# Mutations in a minibinder against lytic murein transglycosylase

The target was lytic murein transglycosylase from Enterobacteriaceae.

Target sequence: MTGKSQPNACDKLFSVWRASGKQDPLAYLERIRLAMKAGNTGLVTVLAGQMPAEYQTIASAIITLANDPNNVLSFAWATGATDFTRQMAAVAFASVARQDAENARLMIPSLVQAQKLNEEQTQALRDIVAWRLMGNDVTRCAGEMAR

Starting binder: DDDDDEIENLRREVEALLDQIIEVINELENDDDDDFDDSDFDDSFIDDAEFRLRILSSLAASADSPDEFRELIRLLKVLLFLIRRYRKRKRKRR

Every structure and binding outcome described here was predicted by computation rather than measured.

## Round 1: A49F and L75V

Binder Ala49, in helix 2, grazed target Trp131, while Leu75, in helix 3, lay against target Met134 and Asp137. Predicted affinity decreased sharply relative to the starting design. The variant could not be placed reliably, leaving it unclear whether added bulk at 49 or lost reach at 75 was responsible.

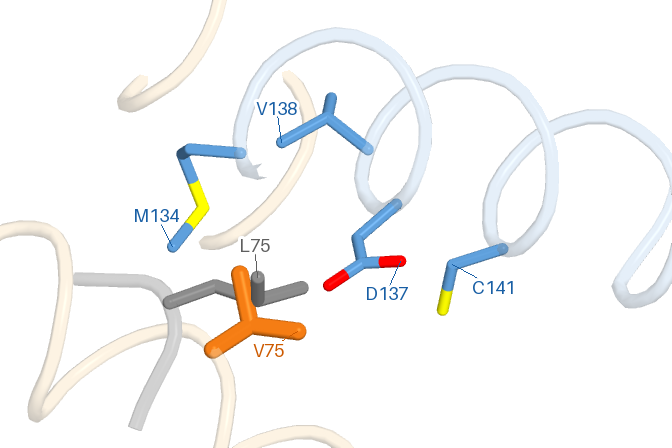
L75V near target Met134, Asp137, Val138 and Cys141, with the old side chain gray, the new one orange and target residues blue. Each close-up shows one of several predicted models, with close polar atoms joined by dashes; the text counts only contacts that most of the models share.

## Round 2: R52V and L59R

In helix 2, Arg52 touched target Trp131 and Met134 and hydrogen-bonded to the Trp131 backbone, close to the like-charged Arg132. Leu59 covered target Cys141 and Met145. A large decrease in predicted affinity followed, with no dependable binding arrangement. Valine may have been too short, or arginine unsuited to a nonpolar patch.

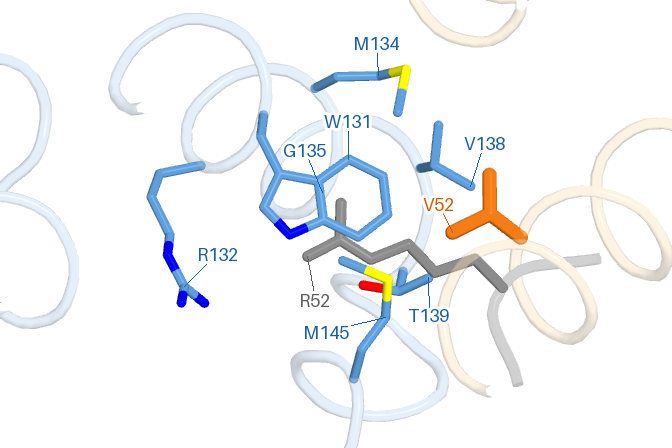
R52V beside target Trp131, Arg132, Met134 and Val138.

## Round 3: L59A and R85K

Leu59 was shortened together with helix 3 Arg85, which formed salt bridges with target Glu120 and Asp127 and touched Gln123. Predicted affinity decreased steeply. Ala59 kept only Met145, and Lys85 only Asp127, suggesting that the smaller side chains spanned too little of the target.

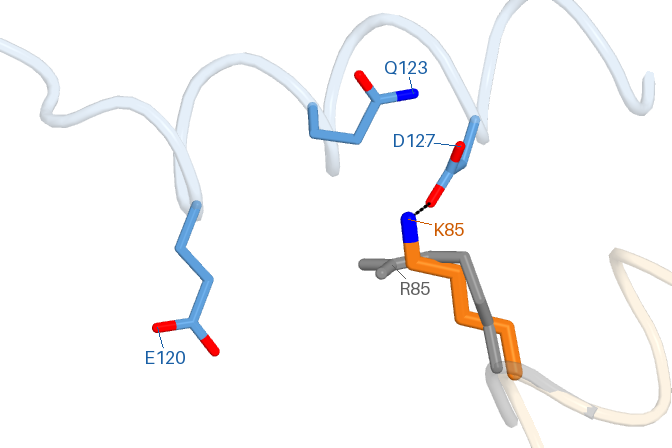
R85K with target Glu120, Gln123 and Asp127.

## Round 4: L56A and L79I

Leu56, in helix 2, rested on target Val138, and Leu79, in helix 3, on target Trp131 and Met134. The pair greatly decreased predicted affinity, and the complex was too uncertain to interpret. Truncation at 56 or branching near the backbone at 79 could have disturbed hydrophobic packing.

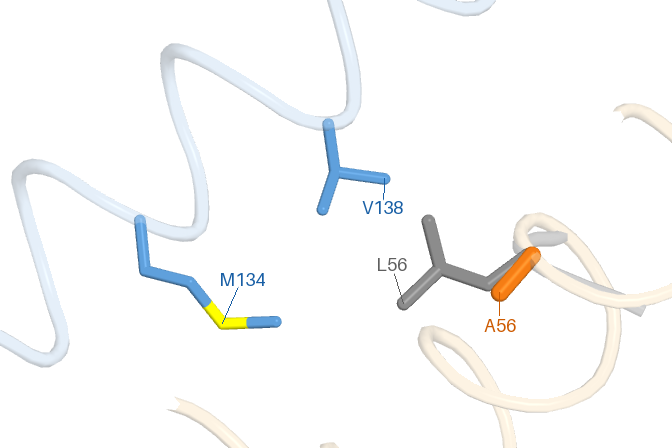
L56A near target Met134 and Val138, with the variant laid onto the earlier design's pose.

## Round 5: S39T, E71K and R74K

Loop residue Ser39 brushed target Arg33 and Lys37. In helix 3, Glu71 paired with target Arg140 and Arg74 with target Asp137, each also lying near a like charge. Predicted affinity was essentially unchanged, so the starting design remained the current lead.

Thr39 made a backbone hydrogen bond with target Lys37 and touched Ala90. Lys71 paired with target Glu144, while Lys74 had no lasting partner. Gains and losses may have balanced.

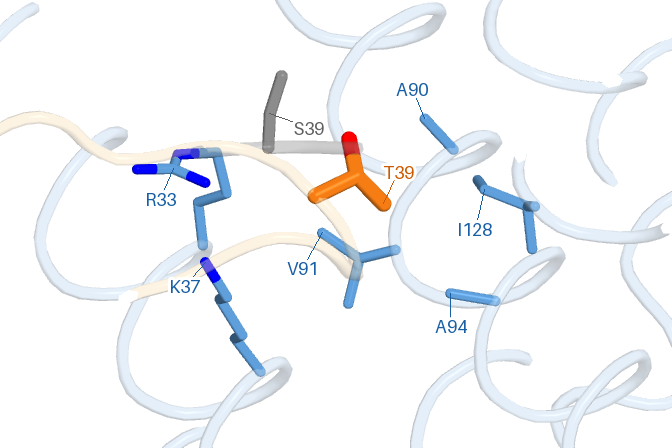
S39T near target Arg33, Lys37 and Ala90.

## Round 6: F45I and I55R

Within helix 2, Phe45 leaned on target Trp131 and Ile55 on target Val138. Predicted affinity decreased. Both replacements kept those partners, but binder Leu59 lost target Cys141. Removing an aromatic ring or bringing charge beside valine may have loosened the fit.

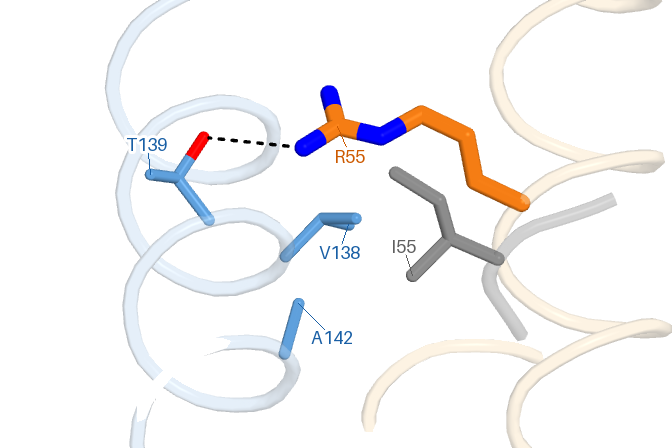
I55R with target Val138, Thr139 and Ala142.

## Round 7: D40P and L79F

Asp40, in the loop, barely reached target Ala124 and Ile128, while Leu79 contacted target Trp131 and Met134. Predicted affinity increased, and this variant became the current lead.

Pro40 settled against Ala124 and Ile128, and Phe79 retained both of leucine's partners. Nearby, binder Asp37 exchanged its salt bridge with target Lys37 for backbone hydrogen bonds to Arg33 and Lys37 and contact with Leu34. Proline probably suited the nonpolar patch and stiffened the loop, and phenylalanine may have filled its space better. Their contributions were not separated.

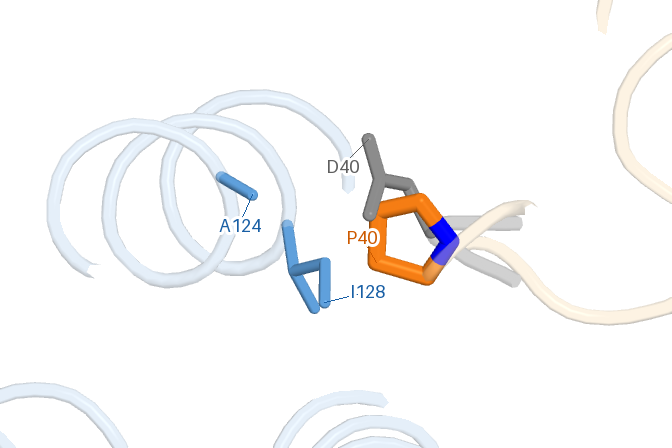
D40P against target Ala124 and Ile128.

## Round 8: D37T, D48E and R52H

Binder Asp37 lay near the like-charged target Glu30. Asp48, in helix 2, touched target Trp131 and paired with Arg132, the residue whose charge binder Arg52 shared. These mutations increased predicted affinity and were carried forward in the current lead.

Thr37 preserved the backbone hydrogen bonds and Leu34 contact without the negative charge. Glu48 kept the salt bridge and hydrogen-bonded to Trp131. His52 still touched Trp131 and Met134, although arginine's hydrogen bond was gone. Relief of two electrostatic repulsions was a plausible explanation.

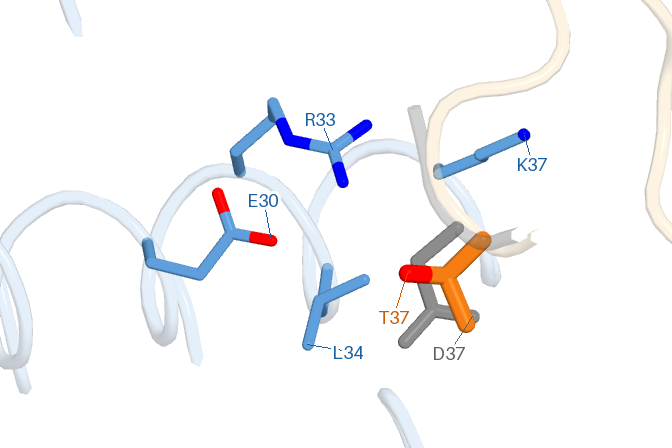
D37T among target Glu30, Arg33, Leu34 and Lys37.

## Round 9: E23A and E68Q

Glu23, in helix 1, had no persistent target contact, and Glu68, in helix 3, touched target Met145. Predicted affinity held about level, and the current lead was retained. Ala23 stayed clear of the target and Gln68 kept Met145, so neither charge appeared important, although binder Arg85 lost its bridge to target Glu120.

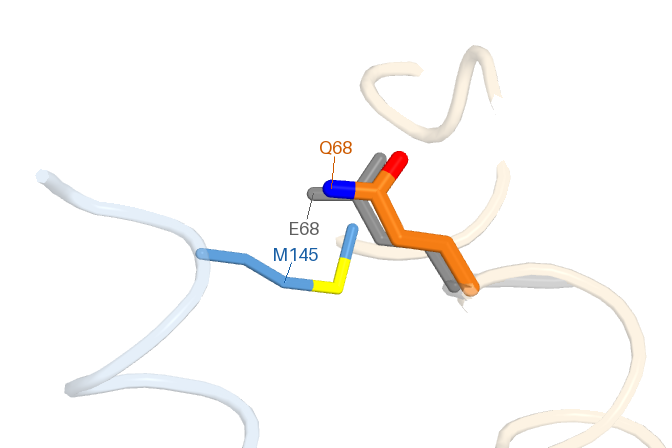
E68Q beside target Met145.

## Round 10: F41K, E71D and I83F

Loop residue Phe41 lay against target Asp127 and Trp131 and made a backbone hydrogen bond with Lys37. Glu71 engaged target Arg140 and Cys141, and Ile83, in helix 3, touched Trp131. The result was a large decrease in predicted affinity. None of the replacements held a target contact, and binder Thr37 and Ser39 also lost interactions. Lost packing around Trp131 and the shorter reach of aspartate probably contributed.

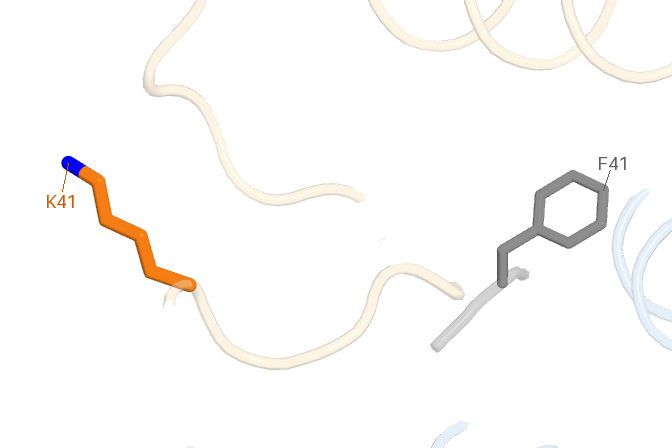
F41K, with the old binder laid onto the new pose and no target residue close enough to draw.

## Round 11: F41H, F79Y and F81H

Three binder phenylalanines became more polar: Phe41 and Phe79, both against target Trp131, and helix 3 Phe81, which skimmed target Asp127. Predicted affinity decreased. His41 touched target Ile128 and Trp131 without the Lys37 hydrogen bond, Tyr79 kept its partners, and His81 had none. Binder Arg85 and Arg89 both lost target Glu120. Polar groups may have been costly to bury around the tryptophan.

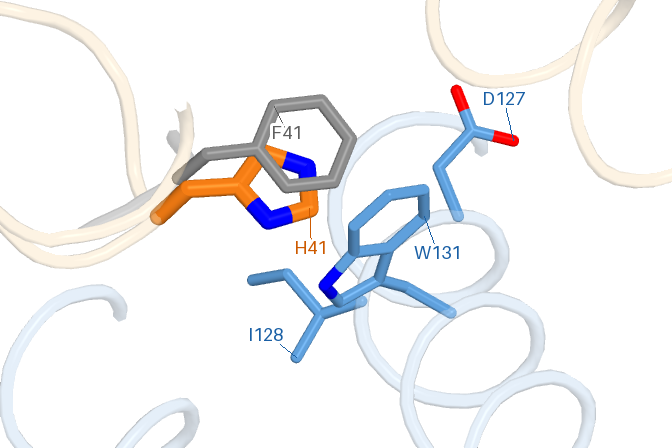
F41H with target Asp127, Ile128 and Trp131.

## Round 12: P40Y, D42L and V78Y

Pro40 sat on target Ala124 and Ile128, loop residue Asp42 bridged target Arg98 and Arg132, and helix 3 Val78 touched target Met134. Together, the mutations decreased predicted affinity. Tyr40 additionally reached target Ala90 and Leu125, and Tyr78 kept Met134, but Leu42 made no stable contact. The extra packing apparently did not offset the lost salt bridges and weakened contacts at binder Thr37.

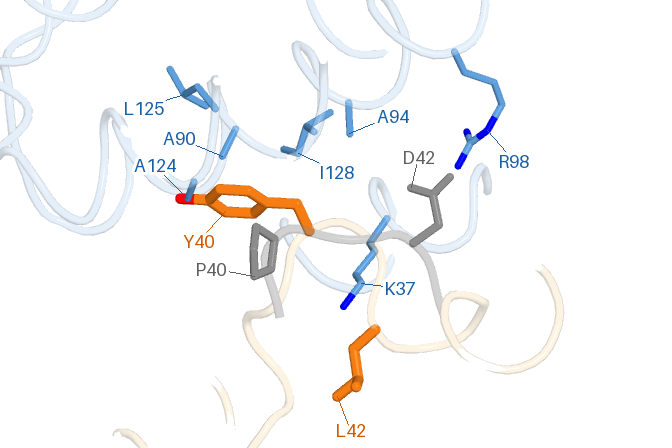
P40Y and D42L near target Ala90, Arg98, Ala124, Leu125 and Ile128.

## Round 13: E48Y and H52M

Glu48 hydrogen-bonded to target Trp131 and paired with Arg132, while His52 touched Trp131 and Met134. Predicted affinity showed a decrease. Tyr48 lay against Trp131 and bonded to its backbone but offered Arg132 no countercharge, and Met52 shifted to target Val138. Either change might have weakened the hold on this region.

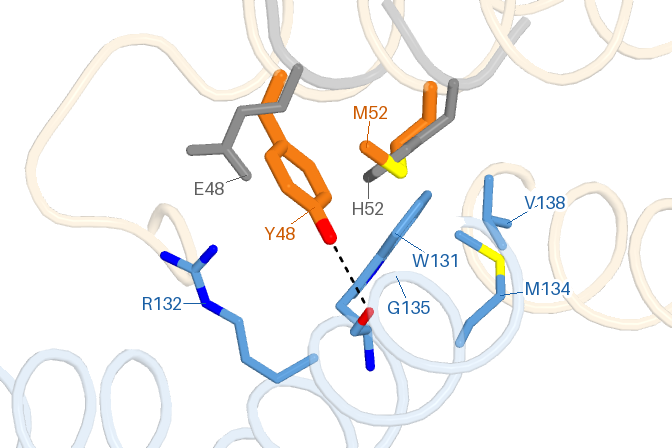
E48Y and H52M around target Trp131, Arg132, Met134 and Val138.

## Round 14: A49F and L56M

In the current lead, Ala49 contacted target Trp131 and Leu56 contacted target Val138. Predicted affinity decreased substantially. Phe49 still touched Trp131 and Met56 added target Met134, yet binder Thr37 and Pro40 lost contacts. As A49F also accompanied the large decrease in round 1, crowding at Trp131 was plausible, though the mutation was never tested alone.

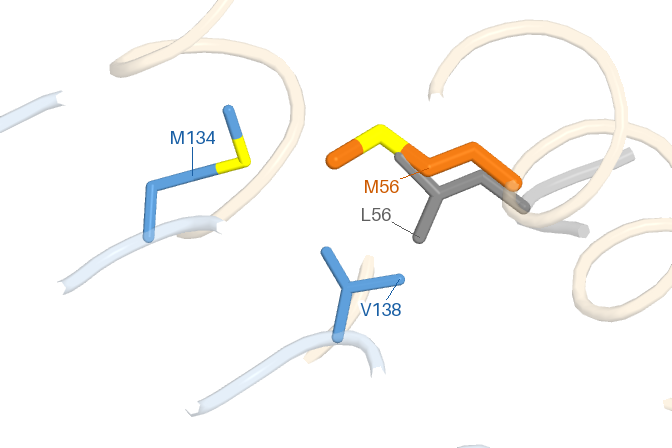
L56M with target Met134 and Val138.

## Round 15: D42F and I83L

Asp42 paired with target Arg98 and Arg132, and Ile83 bordered target Trp131. A steep decrease in predicted affinity resulted. Leu83 kept Trp131, but Phe42 found no partner, and binder Phe41 and Asp43 lost their bonds to target Lys37. Together with round 12, this suggested that position 42 needed its negative charge.

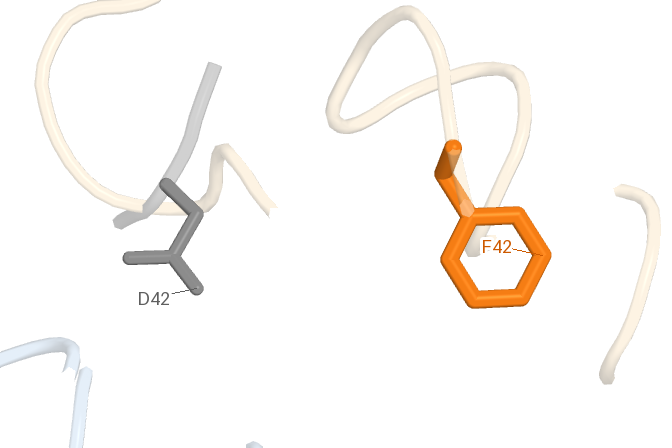
D42F, with the old binder laid onto the new pose and no target residue close enough to draw.

## Round 16: P40V and L82K

Pro40 covered target Ala124 and Ile128, while Leu82, in helix 3, nestled against target Asp127, Ala130 and Trp131. Predicted affinity decreased greatly, and no trustworthy complex emerged. Lysine may have buried a charge beside the tryptophan, or valine may have let the loop relax.

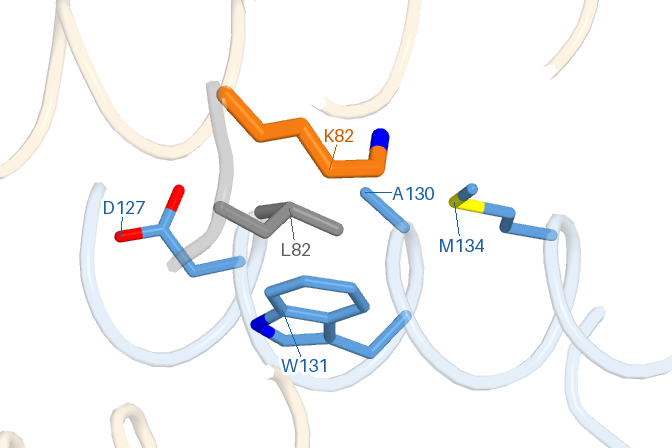
L82K near target Asp127, Ala130, Trp131 and Met134.

## Round 17: H52V, L75W and R89K

His52 touched target Trp131 and Met134, and Leu75 touched target Asp137, Val138 and Cys141. Arg89, in helix 3, bridged target Glu120 and Asp127 and contacted Ala124. This combination sharply decreased predicted affinity.

Val52 kept its partners and Trp75 added Met134, but Lys89 disengaged. Binder Leu59, Glu68 and Glu71 also lost contacts. Tryptophan may have wedged the surfaces apart, while lysine lacked arginine's reach.

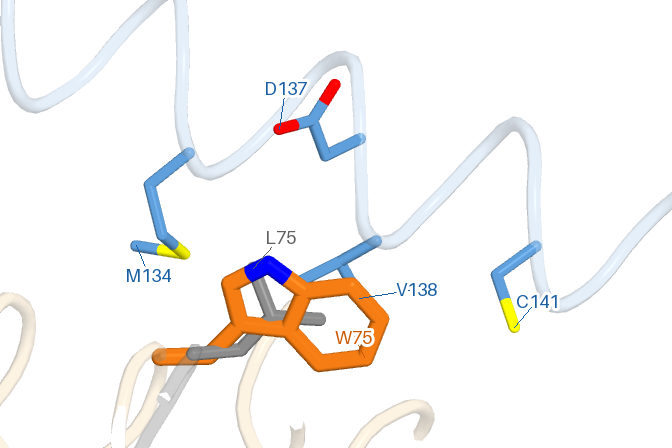
L75W against target Met134, Asp137, Val138 and Cys141.

## What the predictions favored

The best design came from round 8 and carried D37T, D40P, D48E, R52H and L79F. It had a confidently modelled interface and higher predicted affinity than the starting binder.

Final binder: DDDDDEIENLRREVEALLDQIIEVINELENDDDDDFTDSPFDDSFIDEAEFHLRILSSLAASADSPDEFRELIRLLKVFLFLIRRYRKRKRKRR

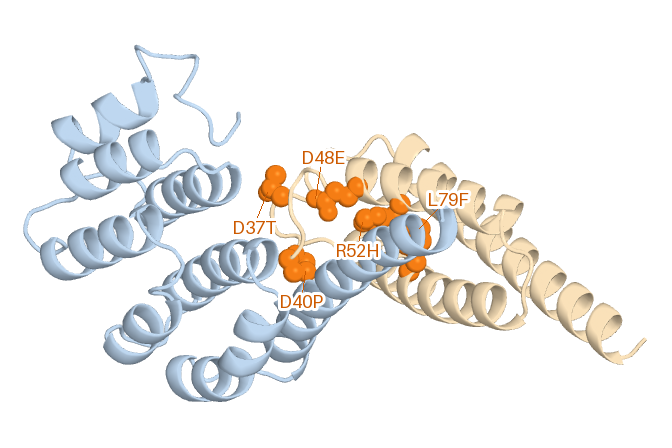
The final complex, with the target pale blue, the binder pale orange and side chains that differ from the start as orange spheres.

Because mutations were made in groups, preferences at individual positions remained inferences. The predictions favored close, largely hydrophobic packing around target Trp131 and Met134, supplied by binder Phe41, Phe45, a small Ala49, His52, Val78, Phe79, Leu82 and Ile83. Binder Ile55, Leu56, Leu59 and Leu75 extended this surface toward target Val138, Cys141 and Met145, while Pro40 covered target Ala124 and Ile128.

Around that core, the predictions favored complementary charges: binder Asp42 and Glu48 facing target Arg132, and long arginines at 85 and 89 facing target Glu120 and Asp127. Neutral Thr37 and His52 avoided repulsion from target Glu30 and Arg132, respectively. Positions 23, 39, 68, 71 and 74 tolerated some change. The predictions disfavored variants with charged or shortened side chains in the hydrophobic core, large rings at 49 or 75, or hydrophobic replacements for Asp42.